# Nanobody variants against a clostridial DUF2325 domain-containing protein

Target, a DUF2325 domain-containing protein from Clostridia: MCLFLVGGDRLGNINRNLLEWGFTEIVHIDGRKSPSPKQITIPAKTDAVVVLTDFINHNTCEIIKKQAKERDIPIVFSKRSWACLACKLRTISC

Starting nanobody, numbered sequentially along its chain: QVQLVESGGGLVQPGRSLRLSCAASGYDGDFFMMAWYRQAPGKQRELVASILIGGSTRYADSVKGRFTISRDNGKNTVYLQMNSLKPEDTAVYYCNVGGPEYWGQGTQVTVSS

A model of the two together, with the target as the first chain:
Amino acid sequence: MCLFLVGGDRLGNINRNLLEWGFTEIVHIDGRKSPSPKQITIPAKTDAVVVLTDFINHNTCEIIKKQAKERDIPIVFSKRSWACLACKLRTISC
Amino acid sequence: QVQLVESGGGLVQPGRSLRLSCAASGYDGDFFMMAWYRQAPGKQRELVASILIGGSTRYADSVKGRFTISRDNGKNTVYLQMNSLKPEDTAVYYCNVGGPEYWGQGTQVTVSS
């Protein structure tokens, strides 16, 4: 199960914790140093998208949201704390 | 607090089928990931199958092609259809939601002639 994670510069414990949740591959892009908006593409194998809202360019965020919607890929928005992300990953209504 | 109730386990002969169900209650919303794990005596708990809210699924190699996970997002219920059961499928099957946080009590599946 492949996760596309956008935002933040270093994940700390988030990477290990996501693997323990059953994601087998994590593709991470720093949301502030991303290529031009036209070049940002959700990988073809992606099962879910996580956007870390603390450290992401607004235009990058909008492109990812649009691509996820077009491909019916579930997308989660969270601050870069594991506590916040874990809450969002437990339920959509968190 | 989230409560999970598994059902559908039992004793069956090899080659037969069972369907497990797990209903989650005590919350308002859909779980991002729901899963089935199993634990045989003397072994570590292992992932059997998982399913995301978007429908993507993952299976252990030992059950691929025989087991099917599905979910009803409106009811926060996850199912495991287990076909062509083998003695090595004998285990307690656990429902899991919310990552490592919430686990059901388990339902026994025994496959024996």
């Amino acid at each position: 199960m492949c996760l596309f994670l956008v935002g933040g510069d270093r994940l700390g414990n988030i990477n290990r914790n996501l693997l323990e949740w059953g994601f087998t591959e994590i593709v991470h892009i720093d949301g502030r140093k991303s290529p031009s908006p036209k070049q940002i593409t959700i990988p073809a194998k992606t099962d879910a998208v996580v956007v870390l809202t603390d450290f992401i360019n607004h235009n990058t965020c909008e492109i990812i949201k649009k691509q996820a919607k077009e491909r019916d890929i579930p997308i989660v928005f969270s601050k870069r704390s594991w506590a916040c992300l874990a809450c969002k990953l437990r339920t959509i209504s968190c | 607090q989230v409560q999970l109730v598994e059902s559908g386990g039992g004793l069956v002969q090899p080659g037969r089928s069972l369907r497990l169900s797990c209903a989650a209650s005590g919350y308002d919303g859909d779980f991002f990931m729901m899963a089935w794990y199993r634990q045989a005596p003397g072994k570590q708990r292992e992932l059997v199958a998982s399913i995301l809210i978007g429908g993507s699924t993952r299976y252990a190699d030992s059950v691929k092609g025989r087991f099917t996970i599905s979910r009803d997002n409106g009811k926060n219920t996850v199912y495991l259809q287990m076909n062509s059961l083998k003695p090595e499928d004998t285990a307690v099957y656990y429902c899991n939601v919310g990552g490592p946080e919430y686990w059901g009590q388990g339902t026994q599946v025994t496959v024996s002639s």

All structures and binding effects described here are computed predictions rather than experimental measurements.

## 1. D28S, R58V, G98F

With D28S, R58V and G98F, the modelled complex seems far more loosely bound than the starting design, which remains the template (the best design so far). Binder R58 in CDR2 lies against target M1, G98 in CDR3 grazes target W21 and R90, and D28 has no stable contact. The variant has no reliable pose. Phenylalanine may crowd the space at 98, but the swaps cannot be separated.

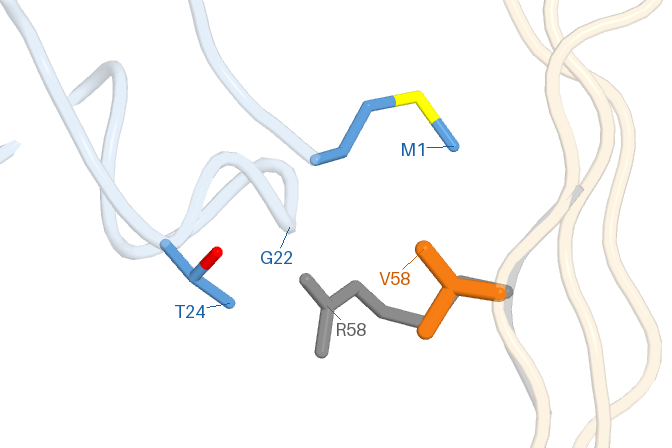
R58V near target M1, G22 and T24, overlaid on the template's pose, with the old side chain gray, the new one orange and target residues blue. Each close-up shows one of several predicted models, with close polar atoms joined by dashes; the text counts only contacts that most of the models share.

## 2. T57V

One would expect the T57V variant to bind about as tightly as the template, which is kept. Binder T57 in CDR2 only brushes target M1, and the similarly sized valine makes no lasting contact, so the hydroxyl appears dispensable.

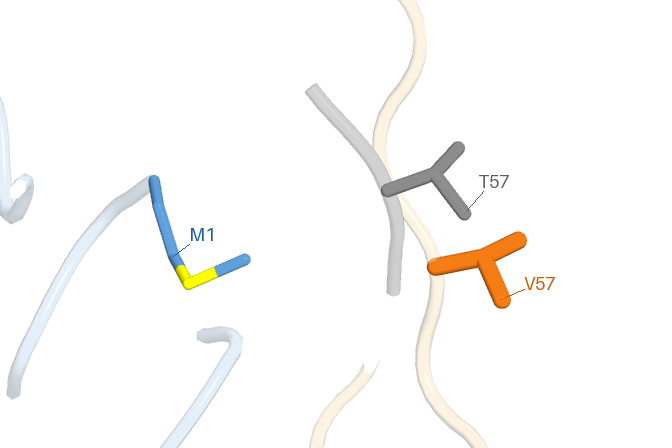
T57V beside target M1.

## 3. R58N

The bottom line on R58N is essentially unchanged predicted binding, and the swap is not retained. Asparagine rests on target M1 as arginine does, while binder M33 gains contact with target W21 and binder L52 with target F23. This template apparently needs neither length nor positive charge at 58.

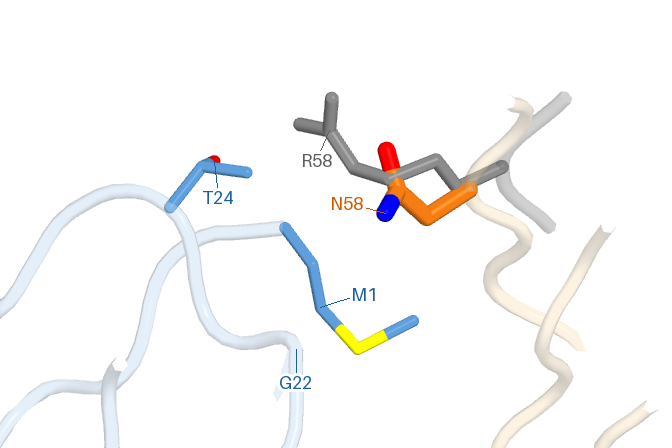
R58N with target M1, G22 and T24.

## 4. G29P, S50T, L52N

The G29P, S50T, L52N form is predicted to grip the target far less tightly and is dropped. In the template, binder L52 sits against target M1 and D47, S50 skims M1, and G29 has no steady partner. No credible pose emerges. A polar residue at 52 or a stiffened CDR1 could be responsible.

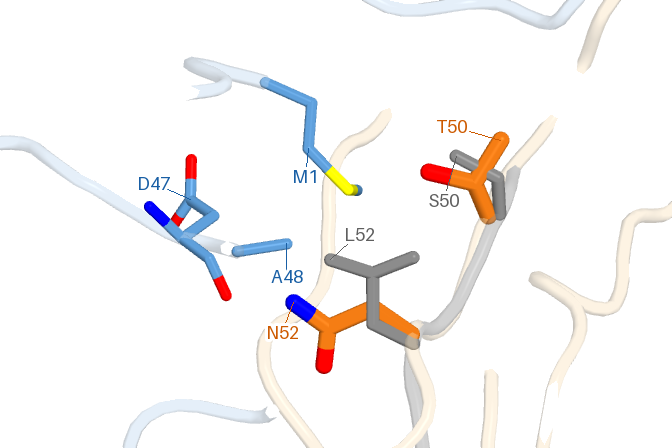
L52N and S50T overlaid on the template's pose near target M1, D47 and A48.

## 5. M33R, R58N, E101L

After M33R, R58N and E101L, predicted affinity is far lower, with no dependable pose, and the template stands. The swaps put a charge where binder M33 meets target F23 and remove the acid that pairs binder E101 with target R90. Since R58N alone is tolerated, suspicion falls on these other two.

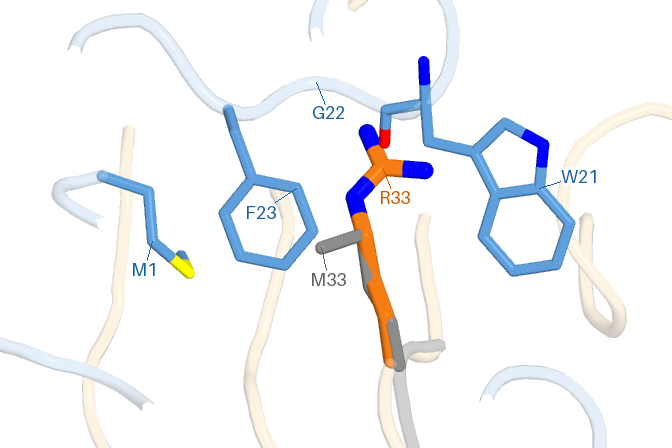
M33R overlaid on the template's pose near target M1, W21, G22 and F23.

## 6. F32L, R58E, G98F

With F32L, R58E and G98F, the modelled complex seems much looser, so none is kept. Binder F32 in CDR1 covers hydrophobic target A48, V76 and L89, and its backbone hydrogen-bonds to that of target R90. The variant shrinks this side chain, reverses the charge beside target M1 and cannot be placed with confidence. G98F recurs from variant 1, though again in company.

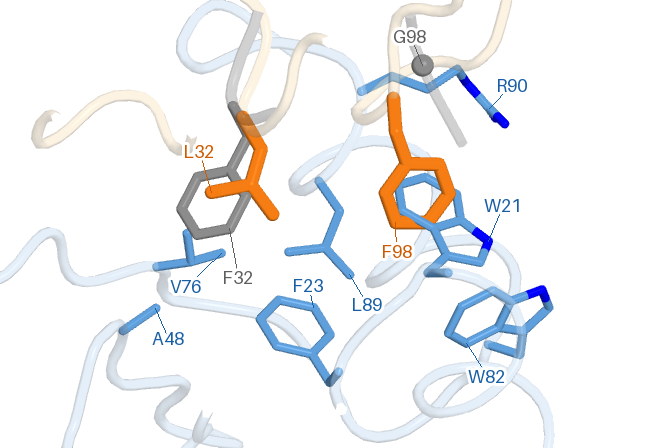
F32L and G98F overlaid on the template's pose among target W21, F23, A48, V76, L89 and R90.

## 7. G29S, S56R, P100K

One would expect the G29S, S56R, P100K variant to bind more tightly, and it becomes the template. Binder S29 adds a hydrogen bond to target S93. At binder position 56, arginine gives up serine's bond to target D47 but reaches the backbone of target T46 and lies along I73. Binder P100 rests on target W21, whereas K100 leans on target E20 and forms a backbone-to-backbone bond with W21. The new polar contacts may explain the gain, but no swap is isolated.

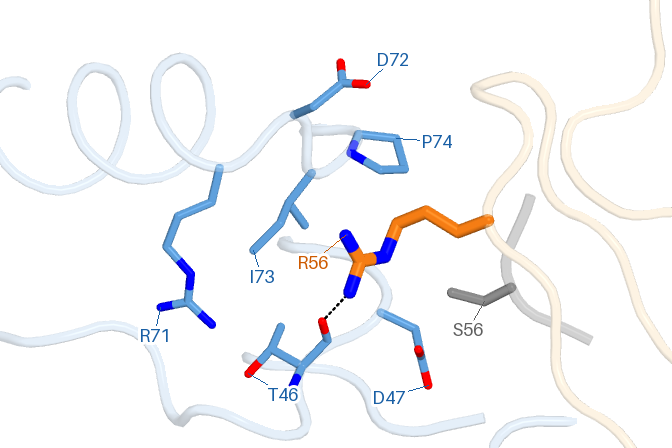
S56R with target T46, D47, R71, D72, I73 and P74.

## 8. D30T

The bottom line on D30T is that computed binding is about the same, leaving the template unchanged. Both residues at this CDR1 position hydrogen-bond to target I92 backbone to backbone, an interaction that needs no particular side chain.

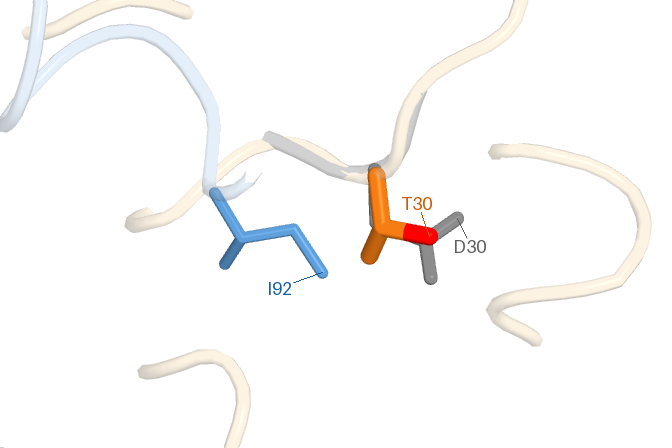
D30T beside target I92.

## 9. F31Y, L52D, G99D

The F31Y, L52D, G99D form is predicted to grip much less tightly and is discarded. In the template, binder F31 lies on target R90 and T91, L52 on target M1, D47 and P74, and G99 just reaches target W21. The variant finds no convincing pose. Repulsion between binder D52 and target D47 is one plausible cause.

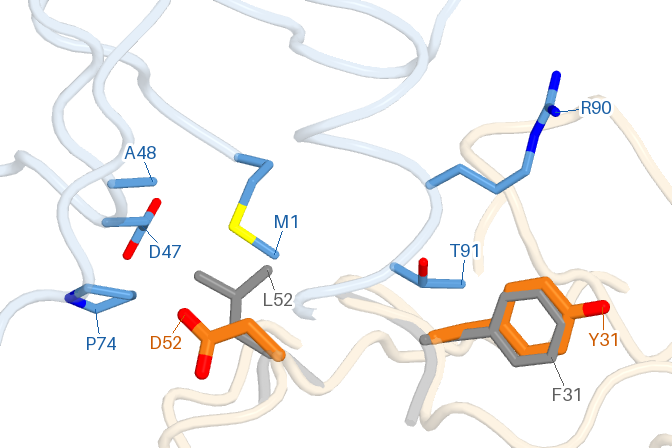
L52D and F31Y overlaid on the template's pose near target M1, D47, A48, P74, R90 and T91.

## 10. L52H

After L52H, predicted affinity is far lower, and leucine stays. This swap alone leaves no trustworthy pose. A polar, rigid ring probably fits poorly where leucine nestles among target M1, D47 and P74, consistent with the losses in variants carrying asparagine or aspartate here.

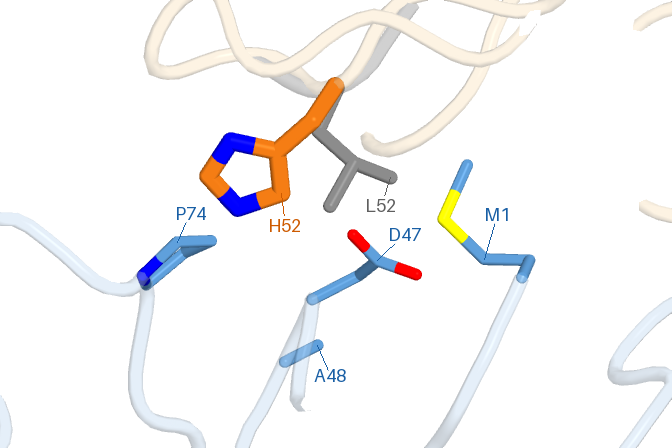
L52H overlaid on the template's pose near target M1, D47, A48 and P74.

## 11. D30N, F32L, R56G

With D30N, F32L and R56G, the modelled complex seems more loosely bound, and the template is kept. Binder N30 loses the backbone bond to target I92. Binder L32 keeps target P74, L89 and the bond to R90, and picks up W21, but no longer reaches A48 or V76. Binder G56 merely grazes target D47, forfeiting T46 and I73. Each change could contribute.

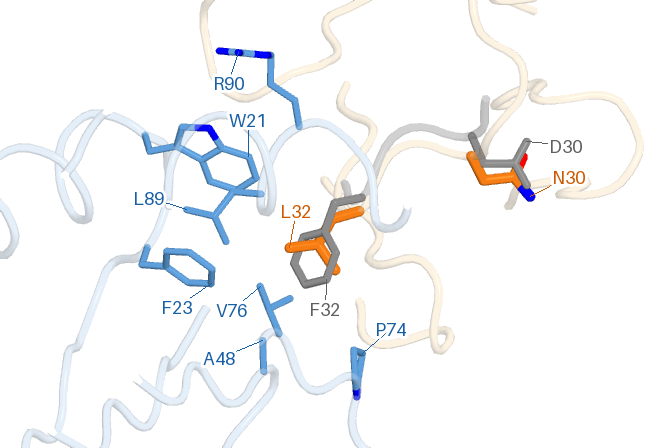
F32L and D30N with target W21, F23, A48, P74, V76, L89 and R90.

## 12. S29W, F32S, Y102L

One would expect the S29W, F32S, Y102L variant to bind far more weakly, and it is set aside. It has no reliable pose. Tryptophan removes the hydroxyl that bonds to target S93, and serine is probably too small and polar for the hydrophobic patch under binder F32. Binder Y102 has only marginal contact with target R90 to lose.

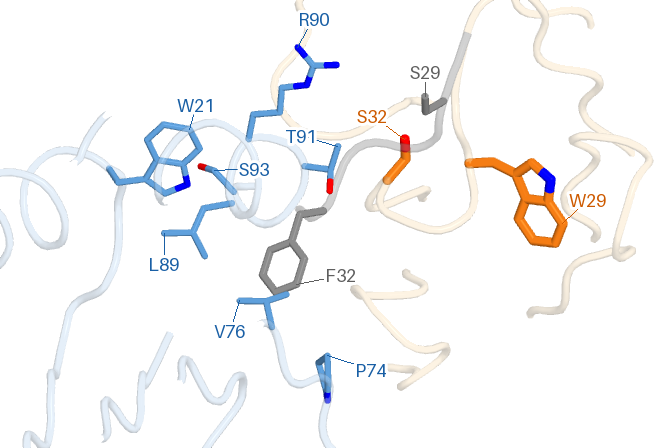
F32S and S29W with target W21, P74, V76, L89, R90, T91 and S93.

## 13. Y27V

The bottom line on Y27V is much poorer predicted binding, so it is not adopted. Binder Y27 in CDR1 rests against target R90 and T91, and with valine no dependable pose forms. Lost contact is one possibility; another is that a β-branched side chain distorts the loop.

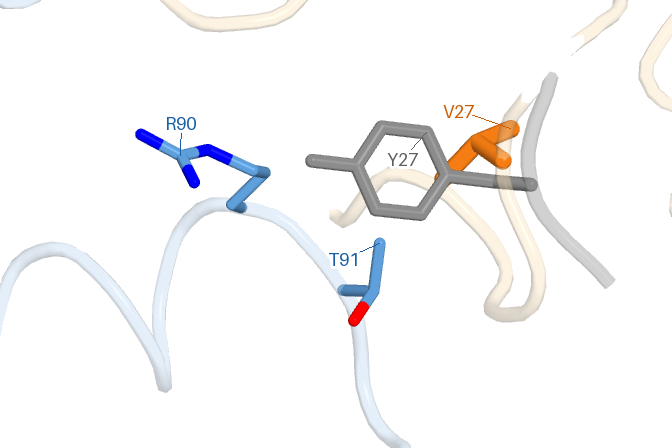
Y27V overlaid on the template's pose beside target R90 and T91.

## 14. F31V

The F31V form is predicted to grip about as tightly as the template, which stays. Valine barely reaches target R90 and T91, where phenylalanine lies against both. Nearby bonds rearrange, perhaps compensating: binder F32 switches its backbone partner from target R90 to L89, binder R56 moves from target T46 to R71, and binder G99 gains a backbone bond with target W21.

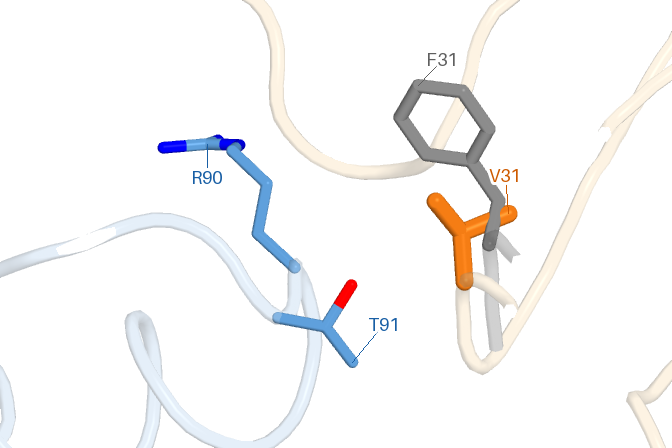
F31V beside target R90 and T91.

## 15. Y27A, D30T, S50N

After Y27A, D30T and S50N, predicted affinity is higher, and this variant becomes the template. Binder A27 has no steady target contact, so losing the tyrosine ring cannot by itself explain the Y27V result. Binder T30 keeps the backbone bond to target I92 and now also presses against it, while N50, like serine, only skims target M1. Binder S29 gains a bond to the backbone of target S93, and binder R56 trades target T46 and I73 for the backbone of R71. D30T alone makes little difference, so the gain presumably involves the other swaps or the combination.

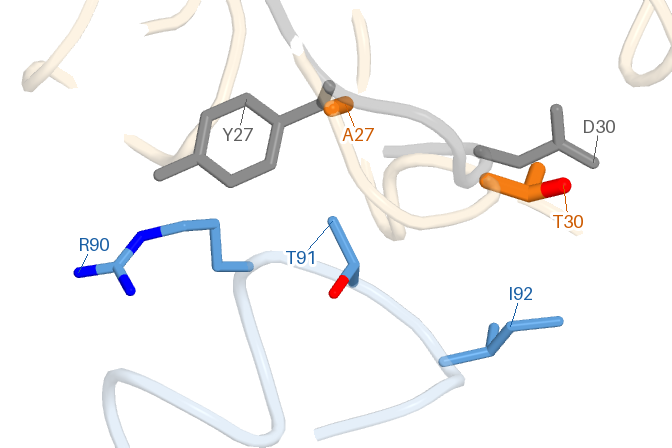
D30T and Y27A with target R90, T91 and I92.

## 16. F31Y, F32H, I53F

With F31Y, F32H and I53F, the modelled complex seems far looser, and all are rejected. No credible pose remains. Histidine brings polarity to the patch that binder F32 covers, here target W21, A48, P74, V76 and L89. The other swaps add bulk where binder I53 meets target I92 and a hydroxyl near target R90 and T91. Their separate effects are unknown.

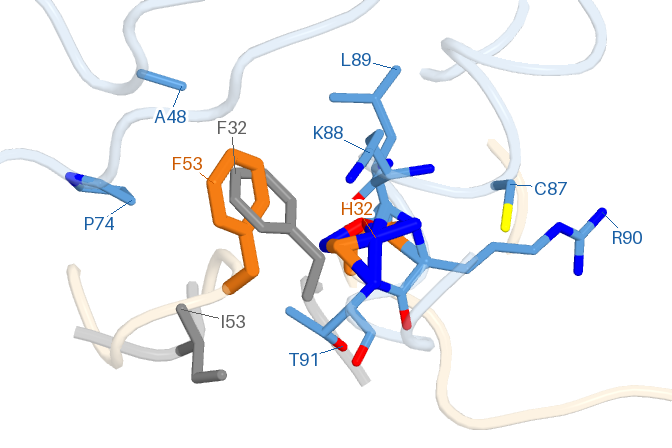
F32H and I53F overlaid on the template's pose near target A48, P74, C87, K88, L89, R90 and T91.

## 17. K100P

One would expect the K100P variant to bind far more tightly, and it becomes the template. The swap restores the original CDR3 proline. Lysine by now only brushes target E20 and W21, and proline only E20, so direct contact explains little. Elsewhere, binder N50 settles on target M1 and bonds to the backbone of target G22, while binder M33 shifts from target M1 and W21 to F23. Proline may stiffen CDR3 in a way that seats these residues better.

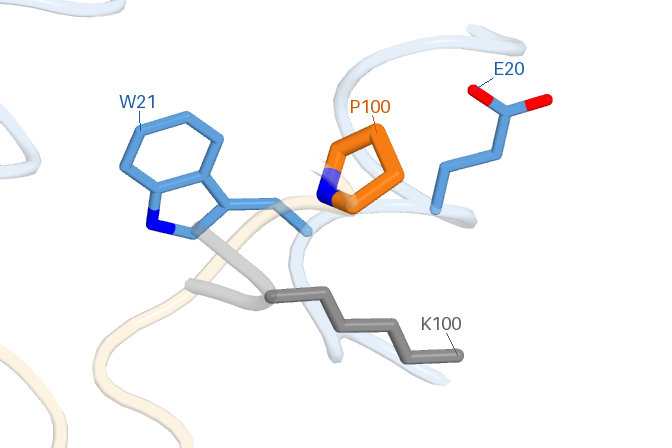
K100P beside target E20 and W21.

## 18. R56M

The bottom line on R56M is far poorer predicted binding, and arginine stays. Methionine still lies against target D47 but cannot donate the hydrogen bond to the backbone of target R71. In CDR1, binder S29 also loses bonds to target T91 and the S93 backbone, and binder T30 its packing on target I92. Arginine's polar tip therefore seems to help anchor the wider interface.

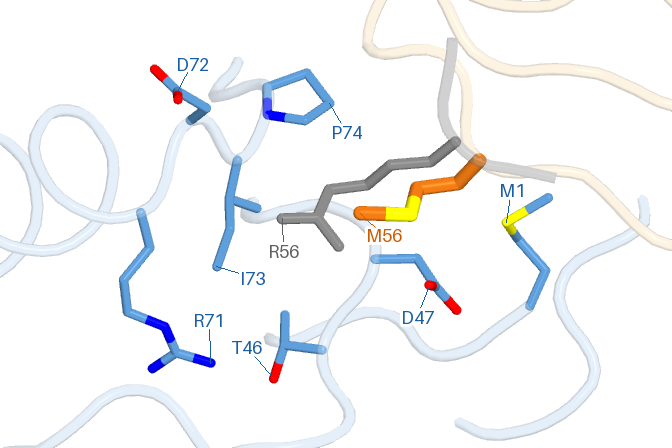
R56M with target M1, T46, D47, R71, D72, I73 and P74.

## Final design and target preferences

The best design is variant 17, carrying Y27A, G29S, D30T, S50N and S56R. It is predicted to bind far more tightly than the start, with a confidently modelled interface.

Final sequence: QVQLVESGGGLVQPGRSLRLSCAASGADSTFFMMAWYRQAPGKQRELVANILIGGRTRYADSVKGRFTISRDNGKNTVYLQMNSLKPEDTAVYYCNVGGPEYWGQGTQVTVSS

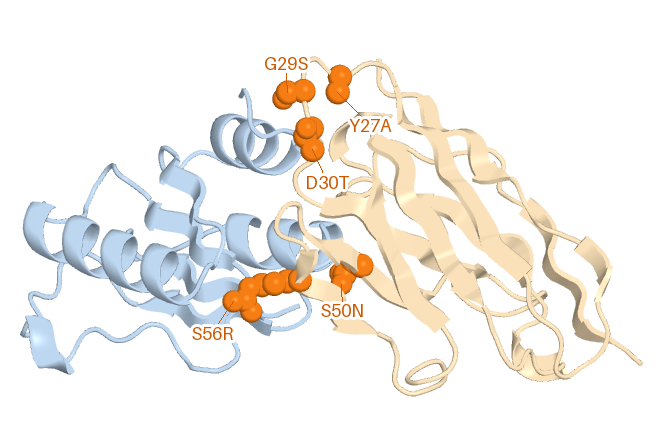
The final complex, with the target pale blue, the binder pale orange and side chains that differ from the start as orange spheres.

In CDR1, the predictions favor phenylalanine at binder position 32, covering target A48, P74, V76 and L89, although it is only ever replaced alongside other swaps. Small polar S29 and T30 suit target T91, I92 and S93, and binder M33 offers a nonpolar surface to target F23.

In CDR2, they favor leucine at 52 against target M1 and D47, and arginine at 56, which bonds to the target backbone. Binder N50 bonds to target G22. Binder R58 ends in a salt bridge with target D47, though asparagine is tolerated there in the starting design.

In CDR3, they favor proline over lysine at 100. The best design also keeps G98 and G99, whose backbones bond to target R90 and W21 respectively, and the acidic E101 opposite R90.

The clearest swaps to avoid, each predicted to be damaging alone, are L52H, R56M and Y27V. Polar residues at 32 or 52 and phenylalanine at 98 also look unfavorable, though that evidence comes mostly from combined swaps.